Antibody recognition of a Leptospira PF14091 domain protein

The target is a PF14091 domain protein from Leptospira alstonii: MGFIHLQVESKILSIAGTRFKERIRTLKKEGWKTELAFCDLLGIEGDPYQALYDLRFFSKEELRNFIFKSVFFSTPDKLRET

The starting antibody Fv, numbered sequentially along each chain, is: VH: QVQLVESGGGVVQPGRSLRLSCAASGFTVEDHNMHWVRQAPGKGLEWVAIIEAEGGNKYYADSVKGRFTISRDNSKNTLHLQMNSLRAEDTAIYYCARTVIFIYSGKIHIAMGVWGQGTTVTVSS VL: QSVLTQPPSVSEAPRQRVTISCSGSSSKFEDYDINWYQQFPGKAPKLLIYYNSKRRSGVSDRFSGSKSGTSASLAISGLQSEDEAYYYCAALDESRNRWVFGGGTKLTVL

Predicted structure:
């Protein structure tokens, strides 16, 4: 039962703009596994299942900042401390 | 299949301008933080500039601030570096690079994980 | 002034082990996450190590990284001639919104 990573995916989609959603649909239509599509679009390397699972600790605001990929705003350690 | 290819380098005199291009394939430039990094002959790597995904915020090394402009053309999926008022010390190989993200132990870690092969700029009188 | 300092060169015999150091001159160094890049002559840099000690997927376990409060190290065991390259440490200086690189270390396998 991998439903924690599915809950993370749903939260990301609820925050994401139309462009992100369309890109996910396109990659899935091309045969990508969902976890791979999310990680590819977000620029995440490593095990895609574990990476999405590890995002479960992020608040909605932390995920929003991460989705917009600001290199100068968000480290998980700083966000988790607040 | 993720690839970056730089172009637009050349030999120019001091005070002149050059525009570098970086063509991306296998991913969309708009979705990622993108960099320029340079390397003078026989020297180490020097980070030059970043443009952030989506918001397009830009940051520069002090050595180029006010003279160089990083930009992207989303319709062509390209990154650019406009270099004005070139100086001899700007002579270098210029690489474009993309941020990659690692998630480990509930933490985000970043590095420049995708690189082009570079384009050479020589500023010489 | 977060300058990352590396020795200009190191050398070692084949099949031996070498370490390359990276140190910072400021208290900020403890807060840095150190990345390591390999660069062959005429080629682009290649990311080997992120977060001080984590190998990127596909990097040989002959490469390892470590960090203490005052320095970081890249170790290469079982040295091979194809390991001859320049090696750079790097960190994001969040306070200045910039990446910093060490000066680079040329590895020679004798």
């Amino acid at each position: 039962m991998g439903f924690i990573h599915l809950q993370v995916e749903s939260k990301i989609l609820s925050i994401a703009g139309t462009r992100f959603k369309e890109r996910i649909r396109t990659l899935k239509k091309e045969g990508w596994k969902t976890e791979l599509a999310f990680c590819d679009l977000l620029g995440i390397e490593g095990d895609p299942y574990q990476a999405l699972y590890d995002l479960r600790f992020f608040s909605k605001e932390e995920l929003r900042n991460f989705i917009f990929k600001s290199v100068f705003f968000s480290t998980p350690d700083k966000l988790r401390e607040t | 299949q993720v690839q970056l290819v730089e172009s637009g380098g050349g030999v120019v005199q001091p005070g002149r301008s050059l525009r570098l291009s970086c063509a991306a394939s296998g991913f969309t430039v708009e979705d990622h933080n993108m960099h320029w990094v340079r390397q003078a002959p026989g020297k180490g790597l020097e980070w030059v500039a970043i443009i952030e995904a989506e918001g397009g915020n830009k940051y520069y090394a002090d050595s180029v601030k006010g003279r160089f402009t990083i930009s992207r053309d989303n319709s062509k999926n390209t990154l650019h570096l406009q270099m004005n008022s070139l100086r001899a010390e700007d002579t270098a190989i210029y690489y474009c690079a993309r941020t990659v993200i690692f998630i480990y132990s509930g933490k985000i870690h970043i590095a420049m994980g995708v690189w082009g092969q570079g384009t050479t700029v020589t500023v010489s009188s | 002034q977060s300058v990352l300092t590396q020795p200009p060169s190191v050398s070692e015999a084949p099949r031996q082990r070498v370490t390359i150091s990276c140190s910072g001159s400021s208290s900020k160094f403890e807060d840095y996450d150190i990345n390591w890049y390999q660069q062959f002559p005429g080629k682009a840099p290649k990311l080997l190590i992120y977060y001080n000690s984590k190998r990127r997927s596909g990097v040989s376990d002959r490469f390892s990284g470590s960090k203490s409060g005052t320095s970081a190290s890249l170790a290469i065991s079982g040295l091979q001639s194809e390991d001859e390259a320049y090696y750079y440490c790097a960190a994001l200086d969040e306070s200045r919104n910039r990446w910093v690189f060490g000066g680079g270390t040329k590895l020679t396998v004798l």

All structures here are predictions, and every binding outcome is computed from them rather than measured.

The first mutant is heavy D31M/Y59Q/K107Y. D31 forms salt bridges with target R19 and R23, Y59 grazes target F72, and K107 pairs with target D77. The mutant is predicted to bind more tightly and becomes the template, the design on which further mutations are made. M31 lies against target R19 and F20, Y107 meets target L79, and Q59 has no steady partner. Nonpolar contact may be worth more here than exposed ion pairs, which compete with water.

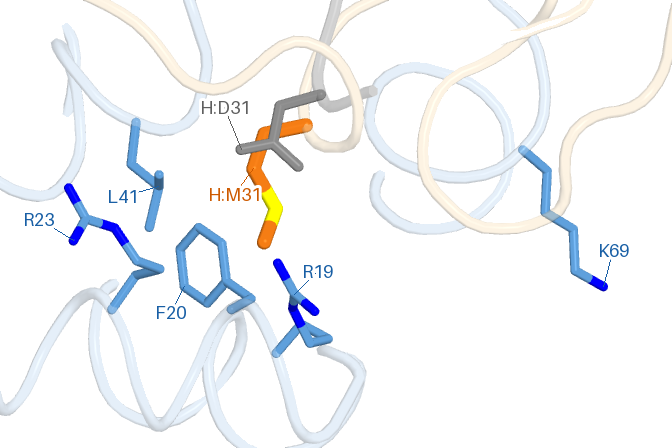
Heavy D31M near target R19, F20 and R23, with the old side chain gray, the new one orange and target residues blue. Each close-up shows one of several predicted models, with close polar atoms joined by dashes; the text follows the consensus of the predictions, so the two can differ.

Heavy R98N/G106A alters CDR-H3, where R98 brushes target G43 and G106 sits loosely by target D54, F57 and F58. The modelled interaction gets weaker. A106 reaches target F57, but the antibody shifts and loses contacts along target S70 to F72. Either mutation might have changed how the loop is held.

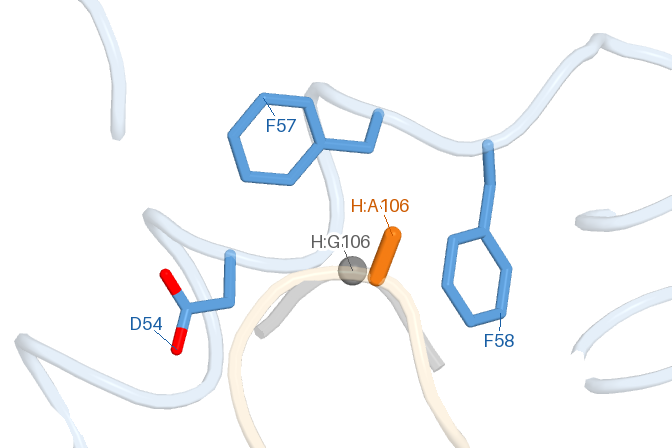
Heavy G106A beside target D54, F57 and F58.

Heavy N33S/A53P/G106P replaces the same glycine, along with residues in slight contact with target V71 and F68, respectively. The combination is predicted to be neutral, and the template stays. S33 and P53 make no steady contact, while neighbouring heavy S105 settles against target D54 and F57. Since proline is tolerated, position 106 apparently does not need the flexibility of glycine.

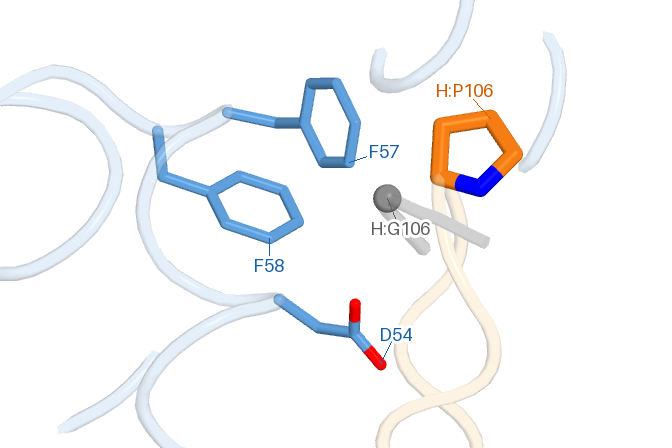
Heavy G106P beside target D54, F57 and F58.

Next, heavy T99I/F102E is combined with light N97E. T99 has no regular partner, F102 rests against target E45, and N97 against target F72. This mutant underperforms badly in silico, and no reliable binding mode emerges. A carboxylate at heavy 102 would face another on target E45, so repulsion is a plausible cause, though the mutations cannot be separated.

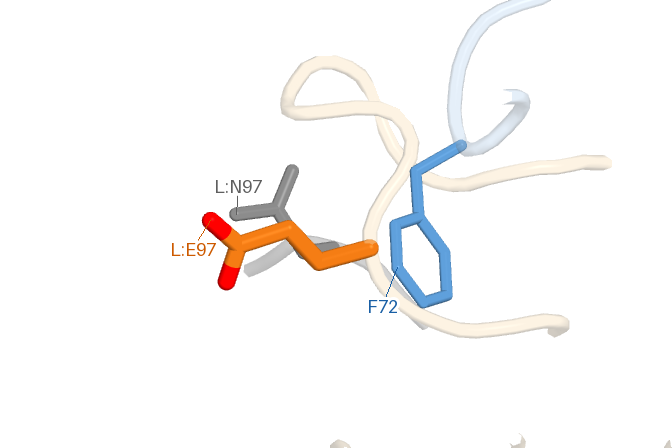
Light N97E near target F72, laid onto the template's pose.

Heavy N33K/E52G comes with light E94S. N33 skims target V71, E52 lies against target K69 and S70, and E94 pairs with target R80 in this template. The set is expected to enhance affinity and is carried forward. K33 donates hydrogen bonds to the backbone of target F66 and S70, while G52 and S94 make only faint contacts. Lysine suits the exposed carbonyls where a helix ends, and removing the side chain at heavy 52 may give it room.

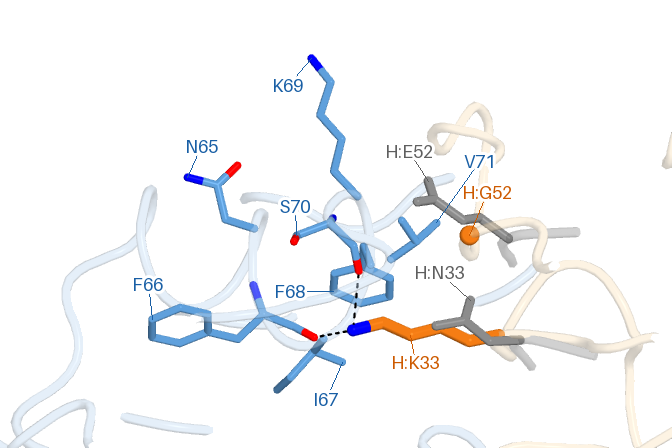
Heavy N33K/E52G along target F66 to V71.

In heavy N57S/I103Y/Y107R, N57 starts with a main-chain hydrogen bond to target K69, I103 nestles among target I44, A51, D54 and L55, and Y107 touches target P76. Binding is predicted to be much weaker, and the complex cannot be modelled with confidence. One suspect is Y103, whose ring may be too large for the mostly aliphatic hollow that isoleucine fills.

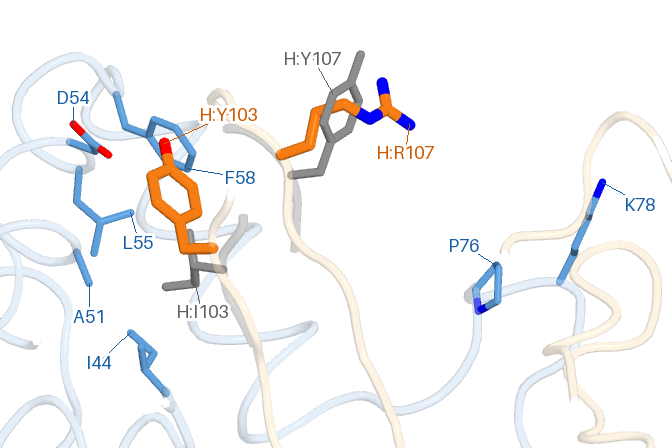
Heavy I103Y/Y107R with target I44, A51, D54, L55 and P76.

Heavy Q59E/F102L changes residues that lie against target F72 and E45, respectively. The pair is predicted to be strongly deleterious. L102 still touches target E45, but E59 loses its contact, the antibody moves, and heavy K33 lets go of the target F66 backbone. A charge beside the target's phenyl ring may be unfavorable, or leucine may be a poor substitute for the flat face of heavy F102.

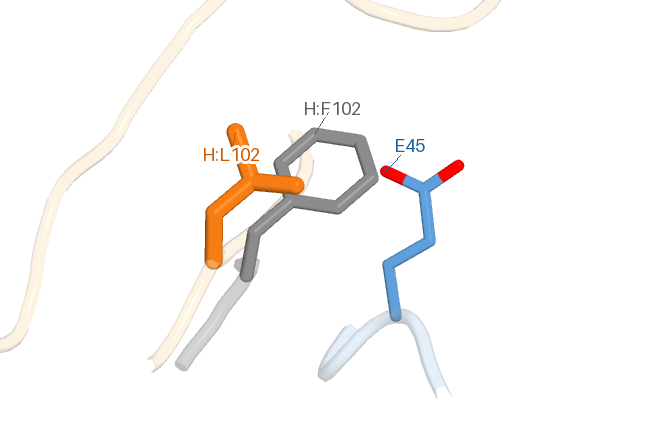
Heavy F102L beside target E45.

Heavy T28N/T99I involves a threonine on the fringe of target R19 and R23 and another with no steady contact. Predicted affinity is essentially unchanged, and the template is kept. N28 only grazes target R23, and I99 finds no partner. This tolerance suggests that the earlier loss with T99I owed more to heavy F102E or light N97E.

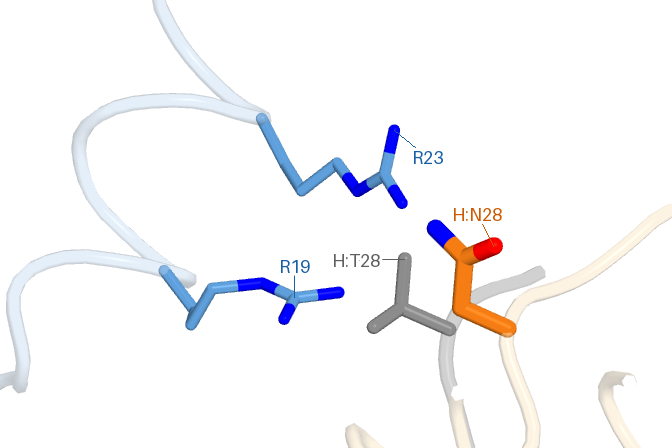
Heavy T28N near target R19 and R23.

Heavy A53S is paired with light N97G. A53 touches target F68 and shares a main-chain hydrogen bond with it, while N97 contacts target F72. The mutant performs on a par with the template in silico and is not adopted. S53 hydrogen-bonds to the backbone of target I67 and F68, and G97 nearly loses target F72. Either both mutations matter little or their effects cancel.

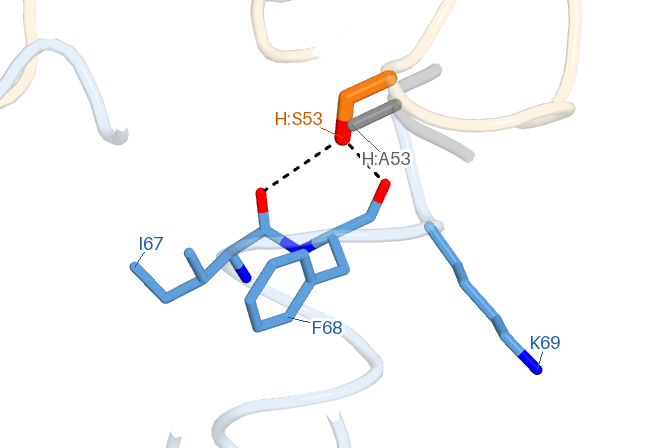
Heavy A53S beside target I67, F68 and K69.

Heavy A53Y/S105N revisits the alanine at target F68 and replaces a serine in slight contact with target D54. The modelled interaction gets stronger, and this becomes the template. Y53 lies against target F68, heavy K33 gains target V71, and heavy I108 adds a main-chain hydrogen bond with target T75. N105 remains peripheral, so the broad aromatic surface of tyrosine is the likelier contributor, although it is not tested alone.

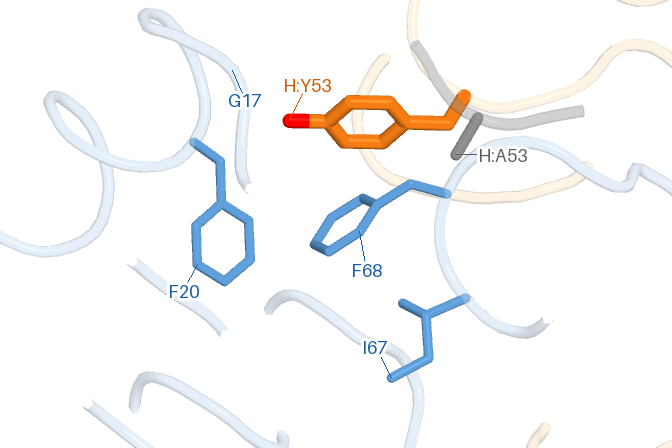
Heavy A53Y among target G17, F20, I67 and F68.

In heavy G52R/I108Y, G52 is just within reach of target V71, while I108 sits among target L55, F58, F66 and F73 and bonds to target T75 through its backbone. The pair is expected to reduce affinity sharply. R52 makes only glancing contacts, and Y108 keeps target F58 and F66 but gives up L55, F73 and the bonds to T75. Heavy K33 also loses its bond to target S70. Both replacements may be too bulky for their sites.

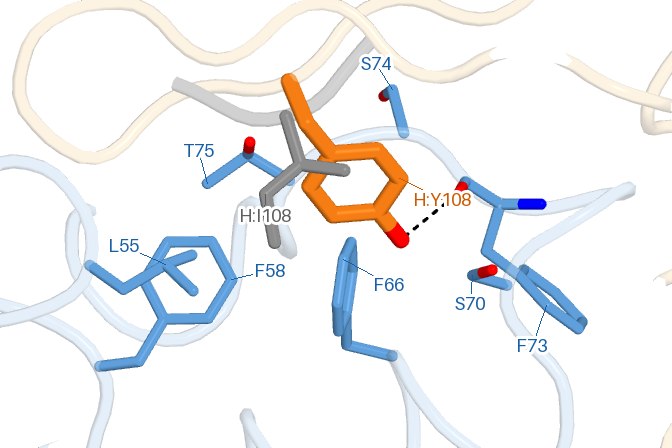
Heavy I108Y among target L55, F58, F66, F73 and T75.

Heavy M31D/G55E/V100S restores the original aspartate. M31 touches target R19, F20 and L41, G55 has no steady partner, and V100 rests against target E45. The mutant falls far behind the template in silico. D31 regains its salt bridges to target R19 and R23, S100 hydrogen-bonds to target E45, and E55 stays unengaged, but bonds to the backbone of target L41, F66 and T75 disappear. As with the first mutant, nonpolar contact seems to serve this patch better than charge pairing.

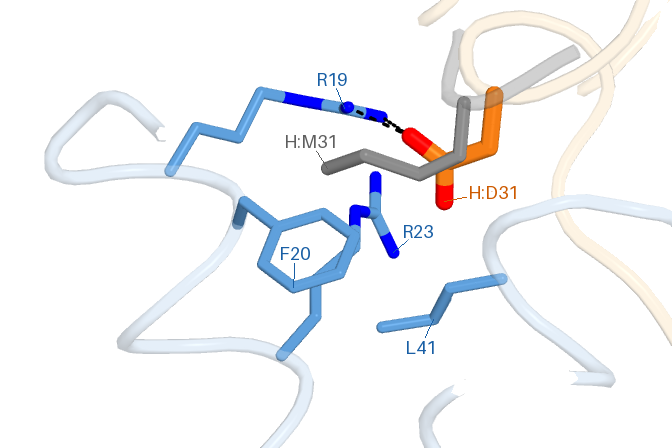
Heavy M31D among target R19, F20, R23 and L41.

In heavy H32Q/Y107R, H32 touches target L41 and hydrogen-bonds to the backbone of target D40 and L41, and Y107 now lies against target D77. The mutant is predicted to bind more tightly and takes over as the template. Q32 preserves the hydrogen bonds, R107 contacts target T75, and heavy Q59 gains target V71. These modest changes do not clearly explain the gain. They do make Y107R a less likely cause of the earlier loss with heavy N57S and I103Y.

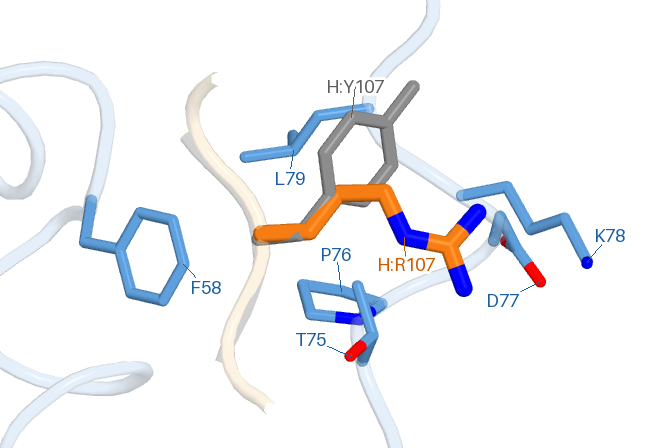
Heavy Y107R near target T75, P76 and D77.

Heavy G52Y is combined with light R98L, replacing residues that only brush target V71 and F72, respectively. The combination is predicted to be deleterious. Y52 contacts target K69 and hydrogen-bonds to target S70, while L98 is unengaged. However, heavy K33 again loses its bond to target S70, and heavy W47 and I50 lose contacts with target F72 and V71. As with arginine, a large side chain at heavy 52 appears to crowd its neighbours.

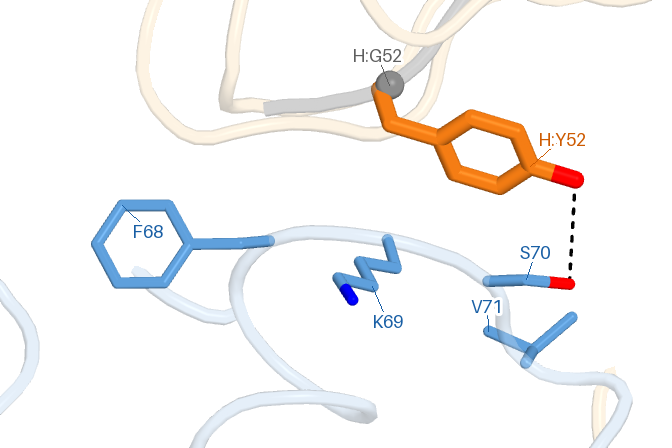
Heavy G52Y along target F68 to V71.

Heavy I51F comes with light R56N. I51 is marginally in contact with target V71, and R56 forms a salt bridge with target E45. Weaker binding is predicted. Neither new residue holds on to the target. Asparagine is short and uncharged, so the missing salt bridge is the simplest explanation, though F51 could also disturb CDR-H2.

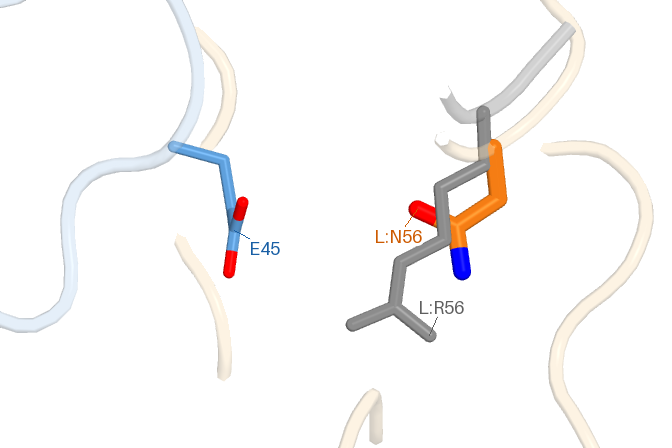
Light R56N near target E45.

Light R56I/S94I replaces the same partner of target E45, together with a serine that skims target S74. This mutant underperforms in silico. I94 gains contact with target F73 and S74, but I56 has no partner and light W99 loses target F72. With both substitutions of light R56 accompanying a decline, its salt bridge looks worth keeping.

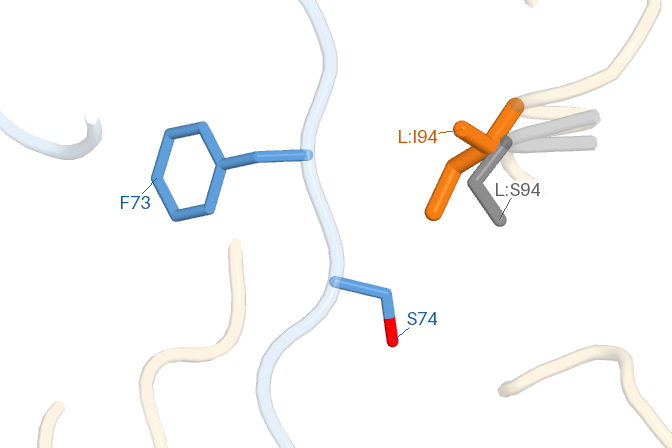
Light S94I beside target F73 and S74.

In heavy N105H/I110F, N105 lies at the edge of target D54 and I110 against target F73. The modelled interaction is about as strong as before, so the template stands. H105 stays peripheral and F110 keeps the contact with target F73. The larger side chains seem to fit without adding anything useful.

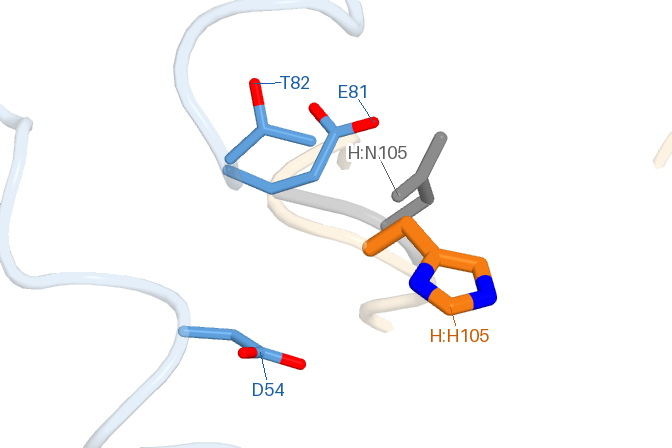
Heavy N105H near target D54, E81 and T82.

Heavy I50D/N57D/I110L changes I50, which covers target V71 and F72, N57, which hydrogen-bonds to the target K69 backbone, and I110, which touches target F73. The set is expected to reduce affinity. All of those interactions are lost, as is the bond from heavy K33 to target F66. Aspartate is costly to bury against nonpolar residues and, unlike asparagine, cannot donate a side-chain hydrogen bond to a carbonyl, which may account for the decline.

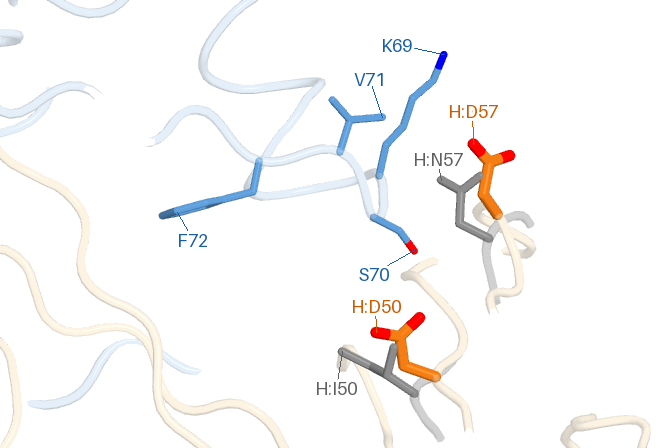
Heavy I50D/N57D along target K69 to F72.

The best design overall carries heavy D31M/H32Q/N33K/E52G/A53Y/Y59Q/S105N/K107R and light E94S. It is predicted to bind much more tightly than the starting antibody, with a confidently modelled interface.

Its sequence is: VH: QVQLVESGGGVVQPGRSLRLSCAASGFTVEMQKMHWVRQAPGKGLEWVAIIGYEGGNKQYADSVKGRFTISRDNSKNTLHLQMNSLRAEDTAIYYCARTVIFIYNGRIHIAMGVWGQGTTVTVSS VL: QSVLTQPPSVSEAPRQRVTISCSGSSSKFEDYDINWYQQFPGKAPKLLIYYNSKRRSGVSDRFSGSKSGTSASLAISGLQSEDEAYYYCAALDSSRNRWVFGGGTKLTVL

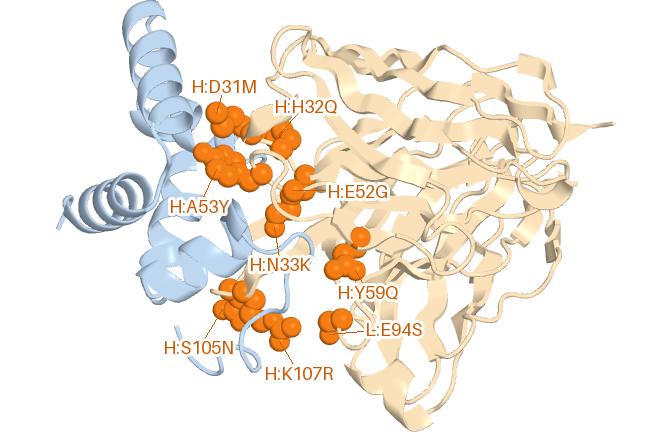
The final complex, with the target pale blue, the antibody pale orange and side chains that differ from the start as orange spheres.

For this target, the predictions favor well-fitted nonpolar contacts supported by hydrogen bonds to its backbone, with the caution that mutations were always tested in groups. Isoleucines at heavy 101, 103 and 108 cover the surface formed by target I44, A51, L55, F58 and F66. Methionine at heavy 31 suits target R19 and F20, and tyrosine at heavy 53 suits target F68. Target V71 to F73 are best met by uncharged residues, including heavy W47, I50, Q59 and I110 and light L92 and W99. Donors at heavy 32, 33 and 57, here glutamine, lysine and asparagine, engage the target backbone at D40, L41, F66, K69 and S70. Target E45 favors valine and phenylalanine alongside it at heavy 100 and 102, with arginine at light 56 to pair its charge.

The predictions argue against large side chains at heavy 52, tyrosine at heavy 103 or 108, and acidic residues facing target E45, V71 or F72. They also discourage giving up the nonpolar contact at heavy 31 for salt bridges, or adding a contact at the expense of the backbone hydrogen bonds around it.